Reshaping a minibinder against a Pedobacter LEA-2 protein

A tryptophan sat in a loop of the target, offering its broad, flat ring to the binder. The target was a late embryogenesis abundant protein of the LEA-2 subgroup from Pedobacter, possibly a single domain of it, and the binder was a helical miniprotein of 76 residues. All structures and binding effects here were computed, not observed.

Target sequence: MTLTKRNLSLLVCSVLLGCAPFKTPQFRMPSLLDVEVLKWDGSSPTIRTKAVCYNQNHLGFQFKGGEVTIYLDTLKLGKALIDTTFYVPAQSEFTVPAKLKIDLAYLSAHGLKLDSTMVTLNGKFKGSIAGISKTLDISYKGLHNVNLIMKPF

Starting binder: MSKEEKYEEALKLLKEYAEKAEKKDKEASDMAYFNFYSALMSSDERKLKYLKQAAKVMDYYGVDEELAEKYKKVLQ

Predicted structure:
Amino acid sequence: MTLTKRNLSLLVCSVLLGCAPFKTPQFRMPSLLDVEVLKWDGSSPTIRTKAVCYNQNHLGFQFKGGEVTIYLDTLKLGKALIDTTFYVPAQSEFTVPAKLKIDLAYLSAHGLKLDSTMVTLNGKFKGSIAGISKTLDISYKGLHNVNLIMKPF
Amino acid sequence: MSKEEKYEEALKLLKEYAEKAEKKDKEASDMAYFNFYSALMSSDERKLKYLKQAAKVMDYYGVDEELAEKYKKVLQ
Repeated sequence: MTLTKRNLSLLVCSVLLGCAPFKTPQFRMPSLLDVEVLKWDGSSPTIRTKAVCYNQNHLGFQFKGGEVTIYLDTLKLGKALIDTTFYVPAQSEFTVPAKLKIDLAYLSAHGLKLDSTMVTLNGKFKGSIAGISKTLDISYKGLHNVNLIMKPF
Repeated sequence: MSKEEKYEEALKLLKEYAEKAEKKDKEASDMAYFNFYSALMSSDERKLKYLKQAAKVMDYYGVDEELAEKYKKVLQ
């Protein structure tokens, strides 16, 4: 079997494109973070929040969930398991919903402040690209104000 | 009364309201505790927002009208 210079170049380009790393989505978090309290259960309400992310890649992917540990300043809020699945187009913004149970009485007693707090997110996102599964380490740190909301008010 | 003293008194009354509501109306109690902890963890501007929201909760649910009026006077 003989390979021409052109065929070898195409093979090398195909391998390099297939090995190009898929970049972890960027966080595009607003300065004011809305956090919804879904239900109050003693001192341990369940909250829902959203992370705004951007897929800077030129390929779409299937988001397949994840796990994120959340801190406000030095206080650990908890670990959110993300169990949603959806498609993310190339070069598009998307939201990652998360729910977790937090102990507001404990956090307030330990000095949690909602204004000008350092939000730290560490964890993993799972996804697939053309049927190939990937796990992406994620890390975020940014200064925010947190707006707690509880409907129907 | 200083602003800080007003907010501390309002928080005290709001917690009292939340405790009374526990036996009368769970939704009212939940909304009162939500605003209490949110105000407790917020700085002045945001604290006032939650304290004012709590006044609306007290008016809407009607658990204790006398306590609701006392609370609103403290915030004036």

The binder's second helix lay against target Trp40 and a largely hydrophobic surface that included Leu112, Leu114 and Leu148. The following loop and third helix met target Asp115, Asn147 and the terminal Phe153. Each candidate was made from the best design so far and compared with it.

The first candidate changed Lys56 to His in the binder's third helix, where the lysine packed against target Phe153. This variant was predicted to bind about as well as the starting design, and was not kept. Histidine made no steady contact, and binder Tyr60 also lost touch with Phe153, suggesting that these contacts at the edge contributed little.

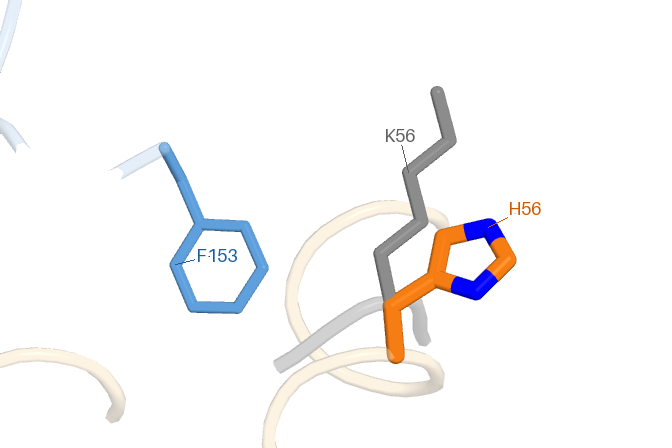
Lys56 to His near target Phe153, with the old side chain gray, the new one orange and target residues blue. Throughout, dashed lines are the polar contacts of just the one model drawn; the text counts only contacts that most of the models share.

Next came Met41 to Tyr in the second helix. The methionine packed against target Ser108, Leu112 and Leu114, and shared a backbone hydrogen bond with Leu114. Carrying tyrosine, the modelled complex appeared less stable. Tyrosine kept those contacts and added a hydrogen bond to Ser108, while binder Tyr37 lost target Ala105. A polar hydroxyl may have been a poor match for this leucine-rich patch.

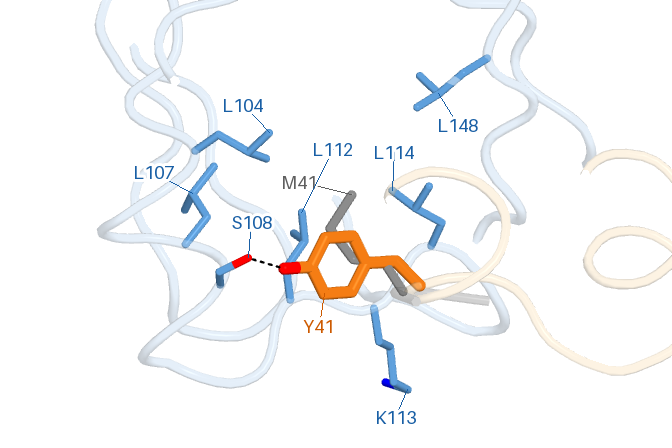
Met41 to Tyr among target Ser108, Leu112 and Leu114.

Phe34 to Glu and Tyr37 to Met were tried together in the same helix. Phe34 touched target Val37, Trp40, Leu148, Ile149 and Met150, while Tyr37 touched target Trp40, Leu104 and Ala105. Predicted affinity came out far behind, and the binder could not be placed reliably. Burying a charge among hydrophobic groups was a likely cause, though neither replacement was tested alone.

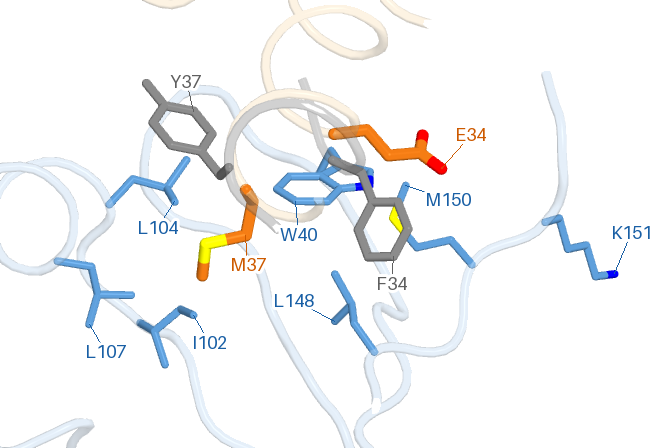
Phe34 to Glu and Tyr37 to Met near target Trp40, Leu104, Leu148 and Met150.

Arg46 to Ala replaced a third-helix residue that formed a salt bridge with target Asp115 and a hydrogen bond to the backbone of target Val146. For predicted binding, this was neither a gain nor a loss, and arginine stayed. Alanine only grazed Asp115, and binder Tyr50 lost its hydrogen bond to target Asn147. These polar links apparently added little, perhaps because water could substitute for them.

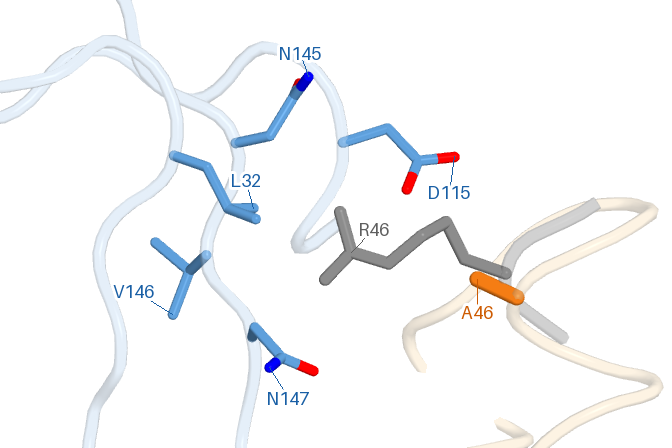
Arg46 to Ala near target Asp115, Val146 and Asn147.

Another candidate paired Arg46 to Asp, at that same salt bridge, with Lys26 to Phe, at a second-helix position that just brushed target Trp40. It was predicted to bind worse. Phe26 found no steady contact, Asp46 sat close to the like charge of target Asp115, and binder Tyr50 again lost target Asn147. Repulsion was a plausible cause, but the phenylalanine could have contributed.

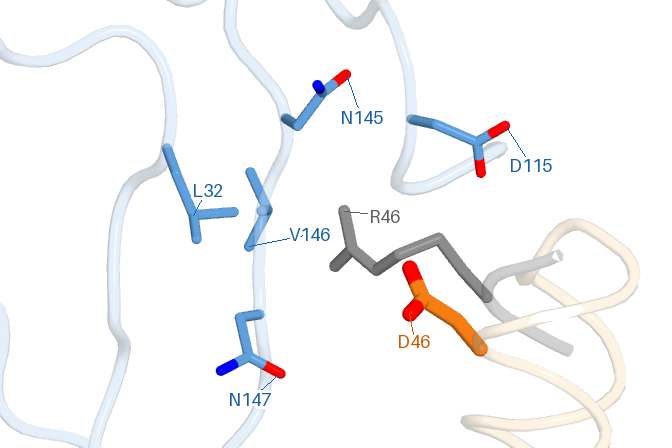
Arg46 to Asp near target Asp115 and Asn145.

Met41 to Leu returned to the binder residue lying against target Ser108, Leu112 and Leu114. With leucine, the modelled complex appeared more stable, and this became the best design so far. Leucine preserved the packing and the backbone hydrogen bond, and also reached target Leu104 and Leu107. Its branched, nonpolar end probably filled the patch more fully than methionine's slender chain.

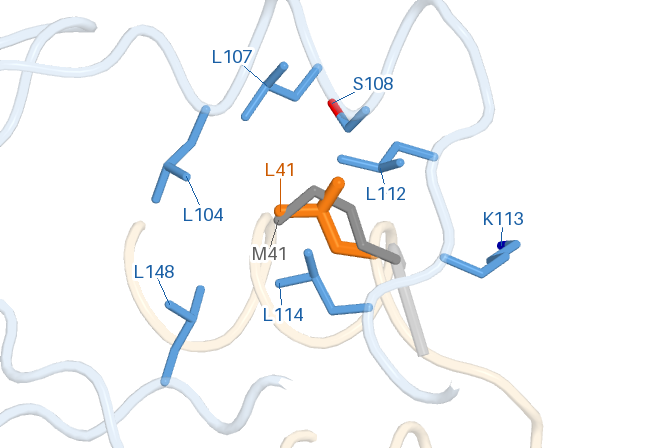
Met41 to Leu among target Leu104, Leu107, Ser108, Leu112 and Leu114.

Tyr50 to Trp altered a third-helix residue that hydrogen bonded to target Asn147 and the backbone of target Leu148. Computed affinity came out behind that of the Leu41 design. Tryptophan made neither bond and scarcely met Leu148, while binder Arg46 lost its contacts with target Val146 and Asn147. The larger ring probably could not put a polar group where the hydroxyl had been.

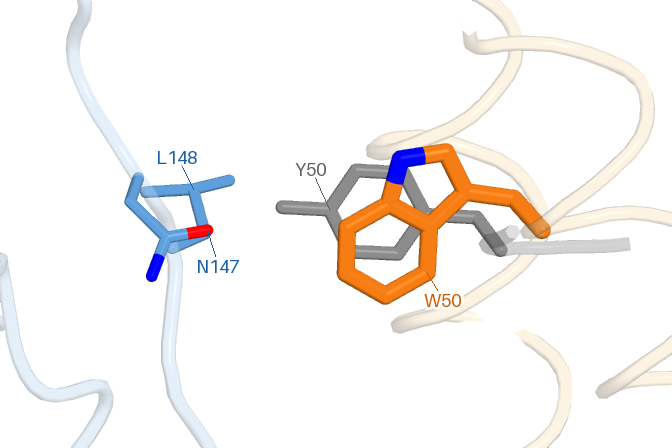
Tyr50 to Trp beside target Asn147 and Leu148.

Ser38 to Ile and Leu41 to Ile came together in the second helix. Ser38 lightly touched target Leu148, and Leu41 covered the leucine-rich patch. In terms of predicted binding, the pair was a large step backward. Ile38 packed against target Leu104 and Leu148, but Ile41 missed Leu104 and Leu107, and binder Tyr33 and Tyr37 left target Trp40. Two side chains branching close to the backbone may have shifted the helix.

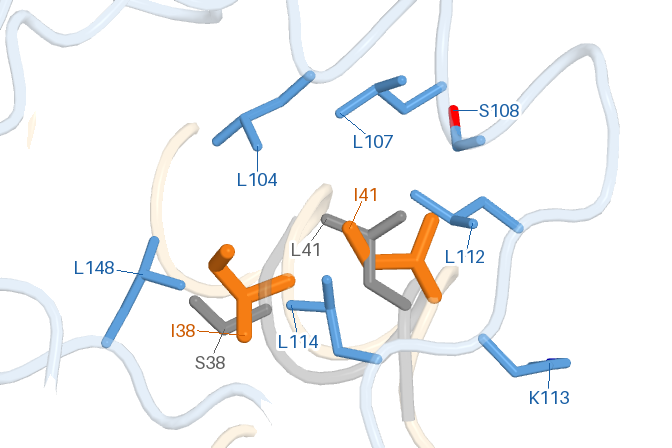
Ser38 to Ile and Leu41 to Ile near target Leu104, Leu107, Leu114 and Leu148.

The next candidate combined Arg46 to Lys with Leu51 to Phe in the third helix. In the Leu41 design, the arginine reached target Asp115, Asn145, Val146 and Asn147, whereas Leu51 had no steady target contact. Binding was predicted to weaken. Lysine kept the salt bridge and the bond to Asn145 but lost the other two partners, and Phe51 made no lasting contact. Since alanine had been tolerated at binder position 46, these losses did not readily explain the result.

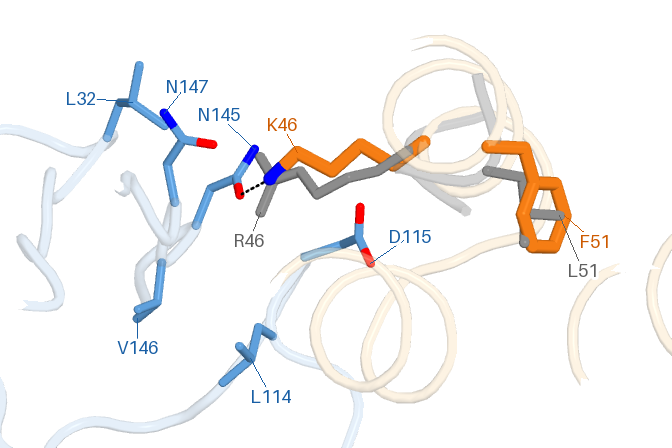
Arg46 to Lys and Leu51 to Phe near target Asp115, Asn145, Val146 and Asn147.

Ser38 to Ala was then paired with Leu41 to Phe, changing the binder's light touch on target Leu148 and its packing against the leucine-rich patch. Carrying both, the modelled complex appeared more stable, and it became the best design so far. Ala38 packed against Leu148 and Phe41 retained all of leucine's partners, although binder Leu40 lost target Ser108 and Lys113, and binder Tyr37 lost target Ala105. A snugger hydrophobic fit was plausible, but this candidate could not divide the credit.

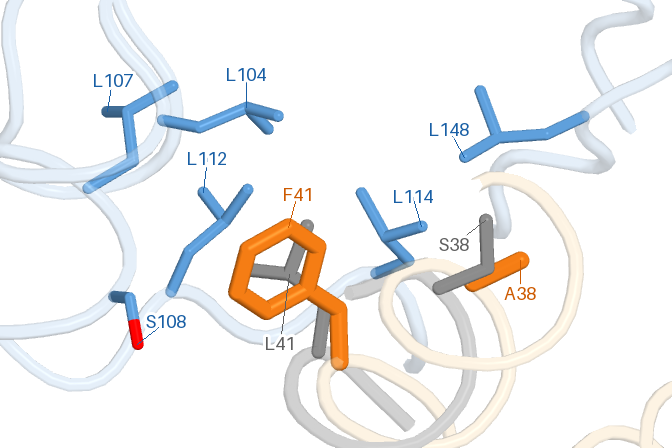
Ser38 to Ala and Leu41 to Phe against target Leu104, Leu107, Leu112, Leu114 and Leu148.

Tyr50 to Phe removed just the hydroxyl from a binder residue that now packed against target Leu148, besides bonding to its backbone and to target Asn147. Predicted affinity fell far behind that of the best design so far. Both hydrogen bonds vanished and the ring made only glancing contact. Binder Ala38 also lost Leu148, and binder Lys49 lost Asn147, so the hydroxyl seemed to hold its neighbours in place too.

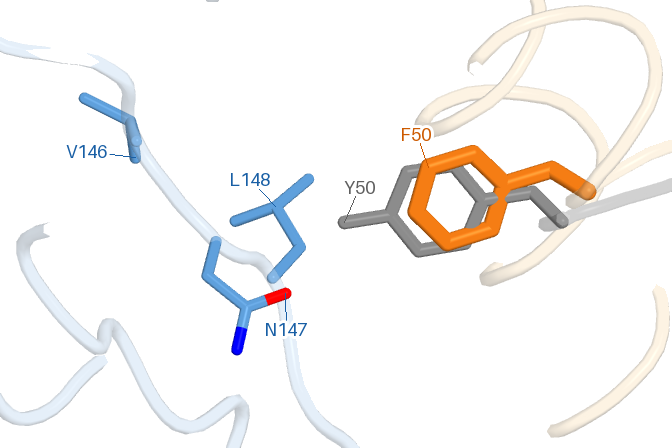
Tyr50 to Phe beside target Val146, Asn147 and Leu148.

Phe34 to Ile was combined with Val57 to Asn. The phenylalanine spanned the target's surface from Trp40 to Met150, and the third-helix valine packed against target Phe153. For computed binding, this was a major setback. Ile34 kept target Val37, Trp40 and Met150 but lost Leu148 and Ile149, while Asn57 still touched Phe153. Isoleucine's shorter reach was a likely factor, though the polar asparagine may have shared the blame.

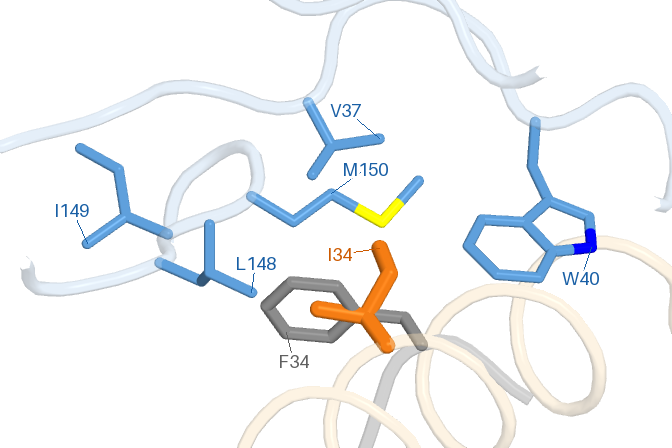
Phe34 to Ile among target Val37, Trp40, Leu148, Ile149 and Met150.

Ala38 to Ser restored the starting residue where the binder's alanine packed against target Leu148, leaving Phe41 in place. The variant was predicted to bind far worse. Serine barely reached Leu148, and binder Tyr60 lost target Phe153. This single replacement isolated the value of alanine alongside Phe41, probably because a methyl group suited both the helix and its nonpolar neighbour better than a hydroxyl did.

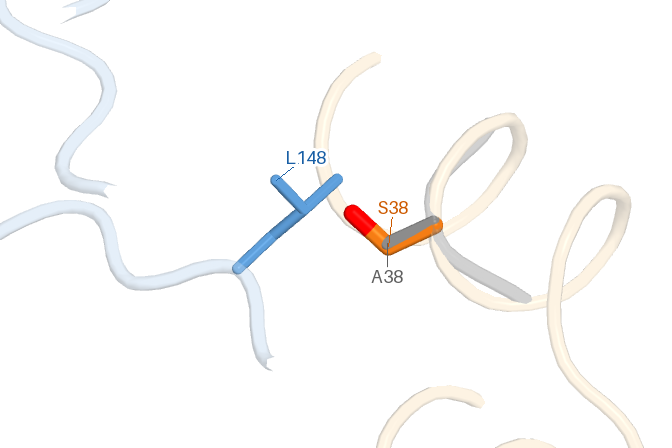
Ala38 to Ser beside target Leu148.

Ala38 to Pro and Tyr60 to Glu changed the binder's contacts with target Leu148 and Phe153, respectively. With both, the modelled complex appeared far less stable, and no dependable binding arrangement emerged. Proline lacks the backbone hydrogen that a helix needs and may have distorted the second helix, although the glutamate's effect could not be separated.

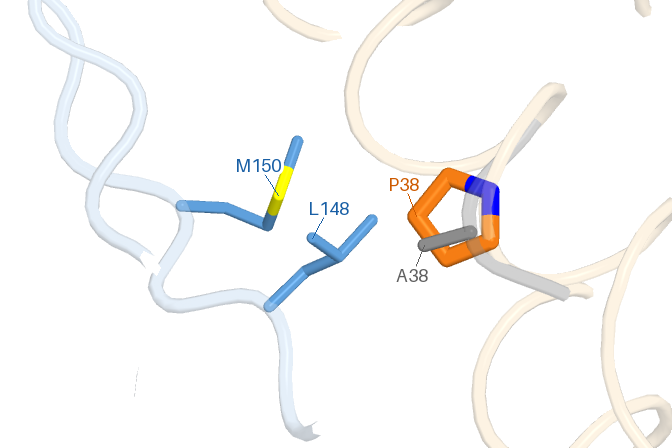
Ala38 to Pro near target Leu148 and Met150.

Tyr50 to Leu put an aliphatic side chain where the binder hydrogen bonded to target Asn147 and Leu148. Its computed affinity came out far behind. Leucine made no steady contact, binder Phe34 lost target Val37 and Trp40, and binder Phe41 lost target Leu107. Without the tyrosine's polar anchor, the binder apparently sat differently across the site.

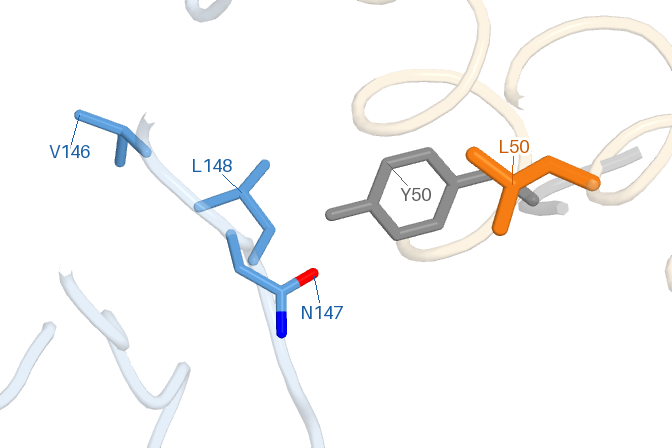
Tyr50 to Leu beside target Asn147 and Leu148.

Tyr37 to Phe accompanied Phe41 to Met. Both original binder rings touched target Leu104, with Tyr37 also on target Trp40 and Phe41 across the leucine-rich patch. In terms of predicted binding, the pair was a step backward. Phe37 touched target Trp40 and Ala105, but neither new residue reached Leu104, and Met41 missed target Leu107. Binder Ala38 lost target Leu148, and binder Tyr50 lost target Asn147. Looser packing from either replacement could have been responsible.

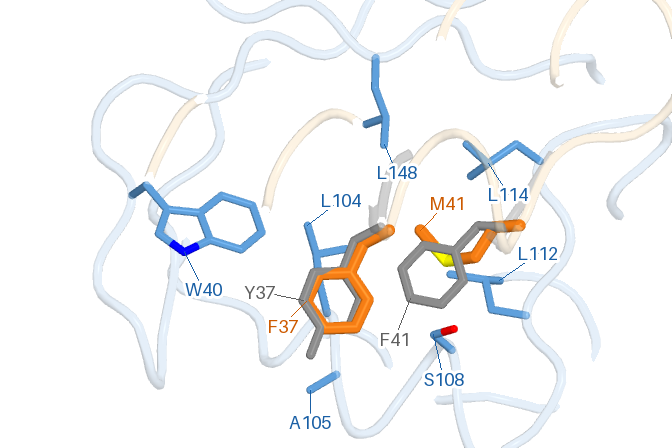
Tyr37 to Phe and Phe41 to Met near target Trp40, Leu104, Ala105 and Leu114.

Tyr50 to Ala removed both the ring and the hydroxyl that engaged target Asn147 and Leu148. Binding was predicted to be much weaker. Alanine had no steady contact, and binder Ala38 and Lys49 lost their partners, as they had with Phe50. Binder Arg46 gained contacts with target Asp115 and Val146, but these apparently could not replace the tyrosine's hydrogen bonds.

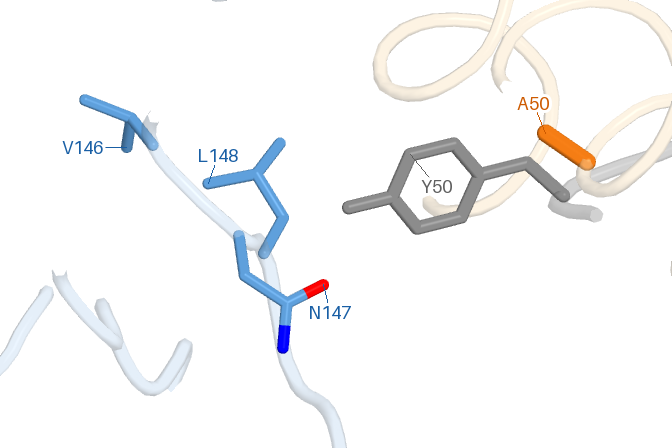
Tyr50 to Ala beside target Val146, Asn147 and Leu148.

Ser43 to Pro was tried with Tyr60 to Trp. The serine, in a binder loop, hydrogen bonded to target Asp115 through both backbone and side chain, while Tyr60 packed against target Phe153. Carrying these, the modelled complex appeared far less stable. Proline merely rested against Asp115, and Trp60 had no steady contact. Proline's inability to donate either bond was a likely cause, though it was not tested alone.

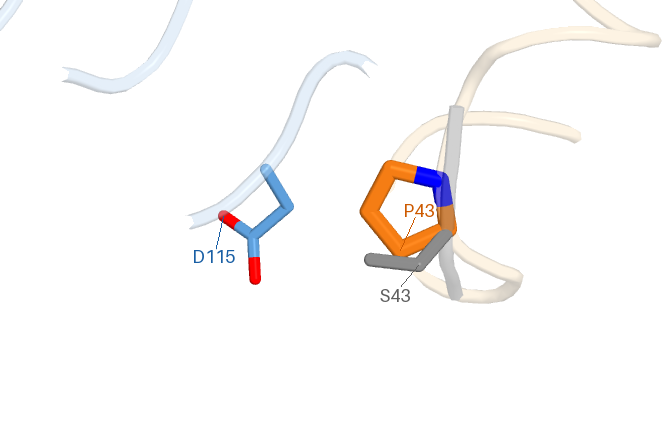
Ser43 to Pro beside target Asp115.

The best design overall carried Ser38 to Ala and Met41 to Phe. It was predicted to bind far better than the starting design, with a confidently modelled interface.

Final binder: MSKEEKYEEALKLLKEYAEKAEKKDKEASDMAYFNFYAALFSSDERKLKYLKQAAKVMDYYGVDEELAEKYKKVLQ

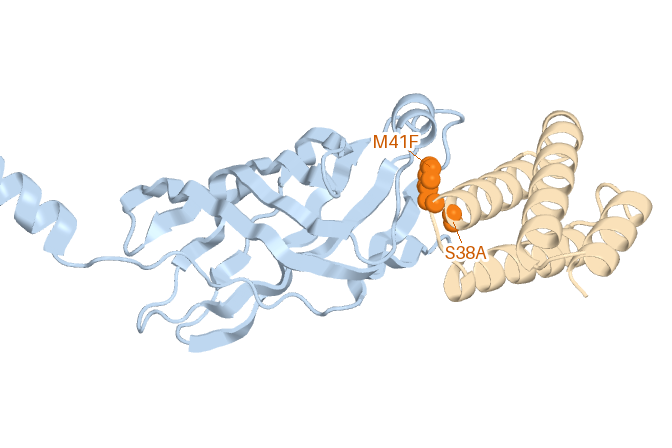
The whole final complex, with the target pale blue, the binder pale orange and the side chains that differ from the start as orange spheres.

For this target, the predictions favored a close hydrophobic fit along the binder's second helix. That meant aromatic residues at 34 and 37 against target Trp40, a small nonpolar alanine at 38 against target Leu148, and leucine or, with Ala38, phenylalanine at 41, reaching target Leu104 and Leu107. They also favored Tyr50, whose hydroxyl met target Asn147 and the Leu148 backbone, and, less certainly, a hydrogen bond donor at binder position 43 for target Asp115. Binder positions 46 and 56 each tolerated a replacement.

The predictions argued against every tested substitute for binder Tyr50, against tyrosine at 41, and against serine at 38 alongside Phe41. On the weaker evidence of paired replacements, they also discouraged acidic residues at binder positions 34 and 46, isoleucine at 34, 38 and 41, and proline at 38 and 43.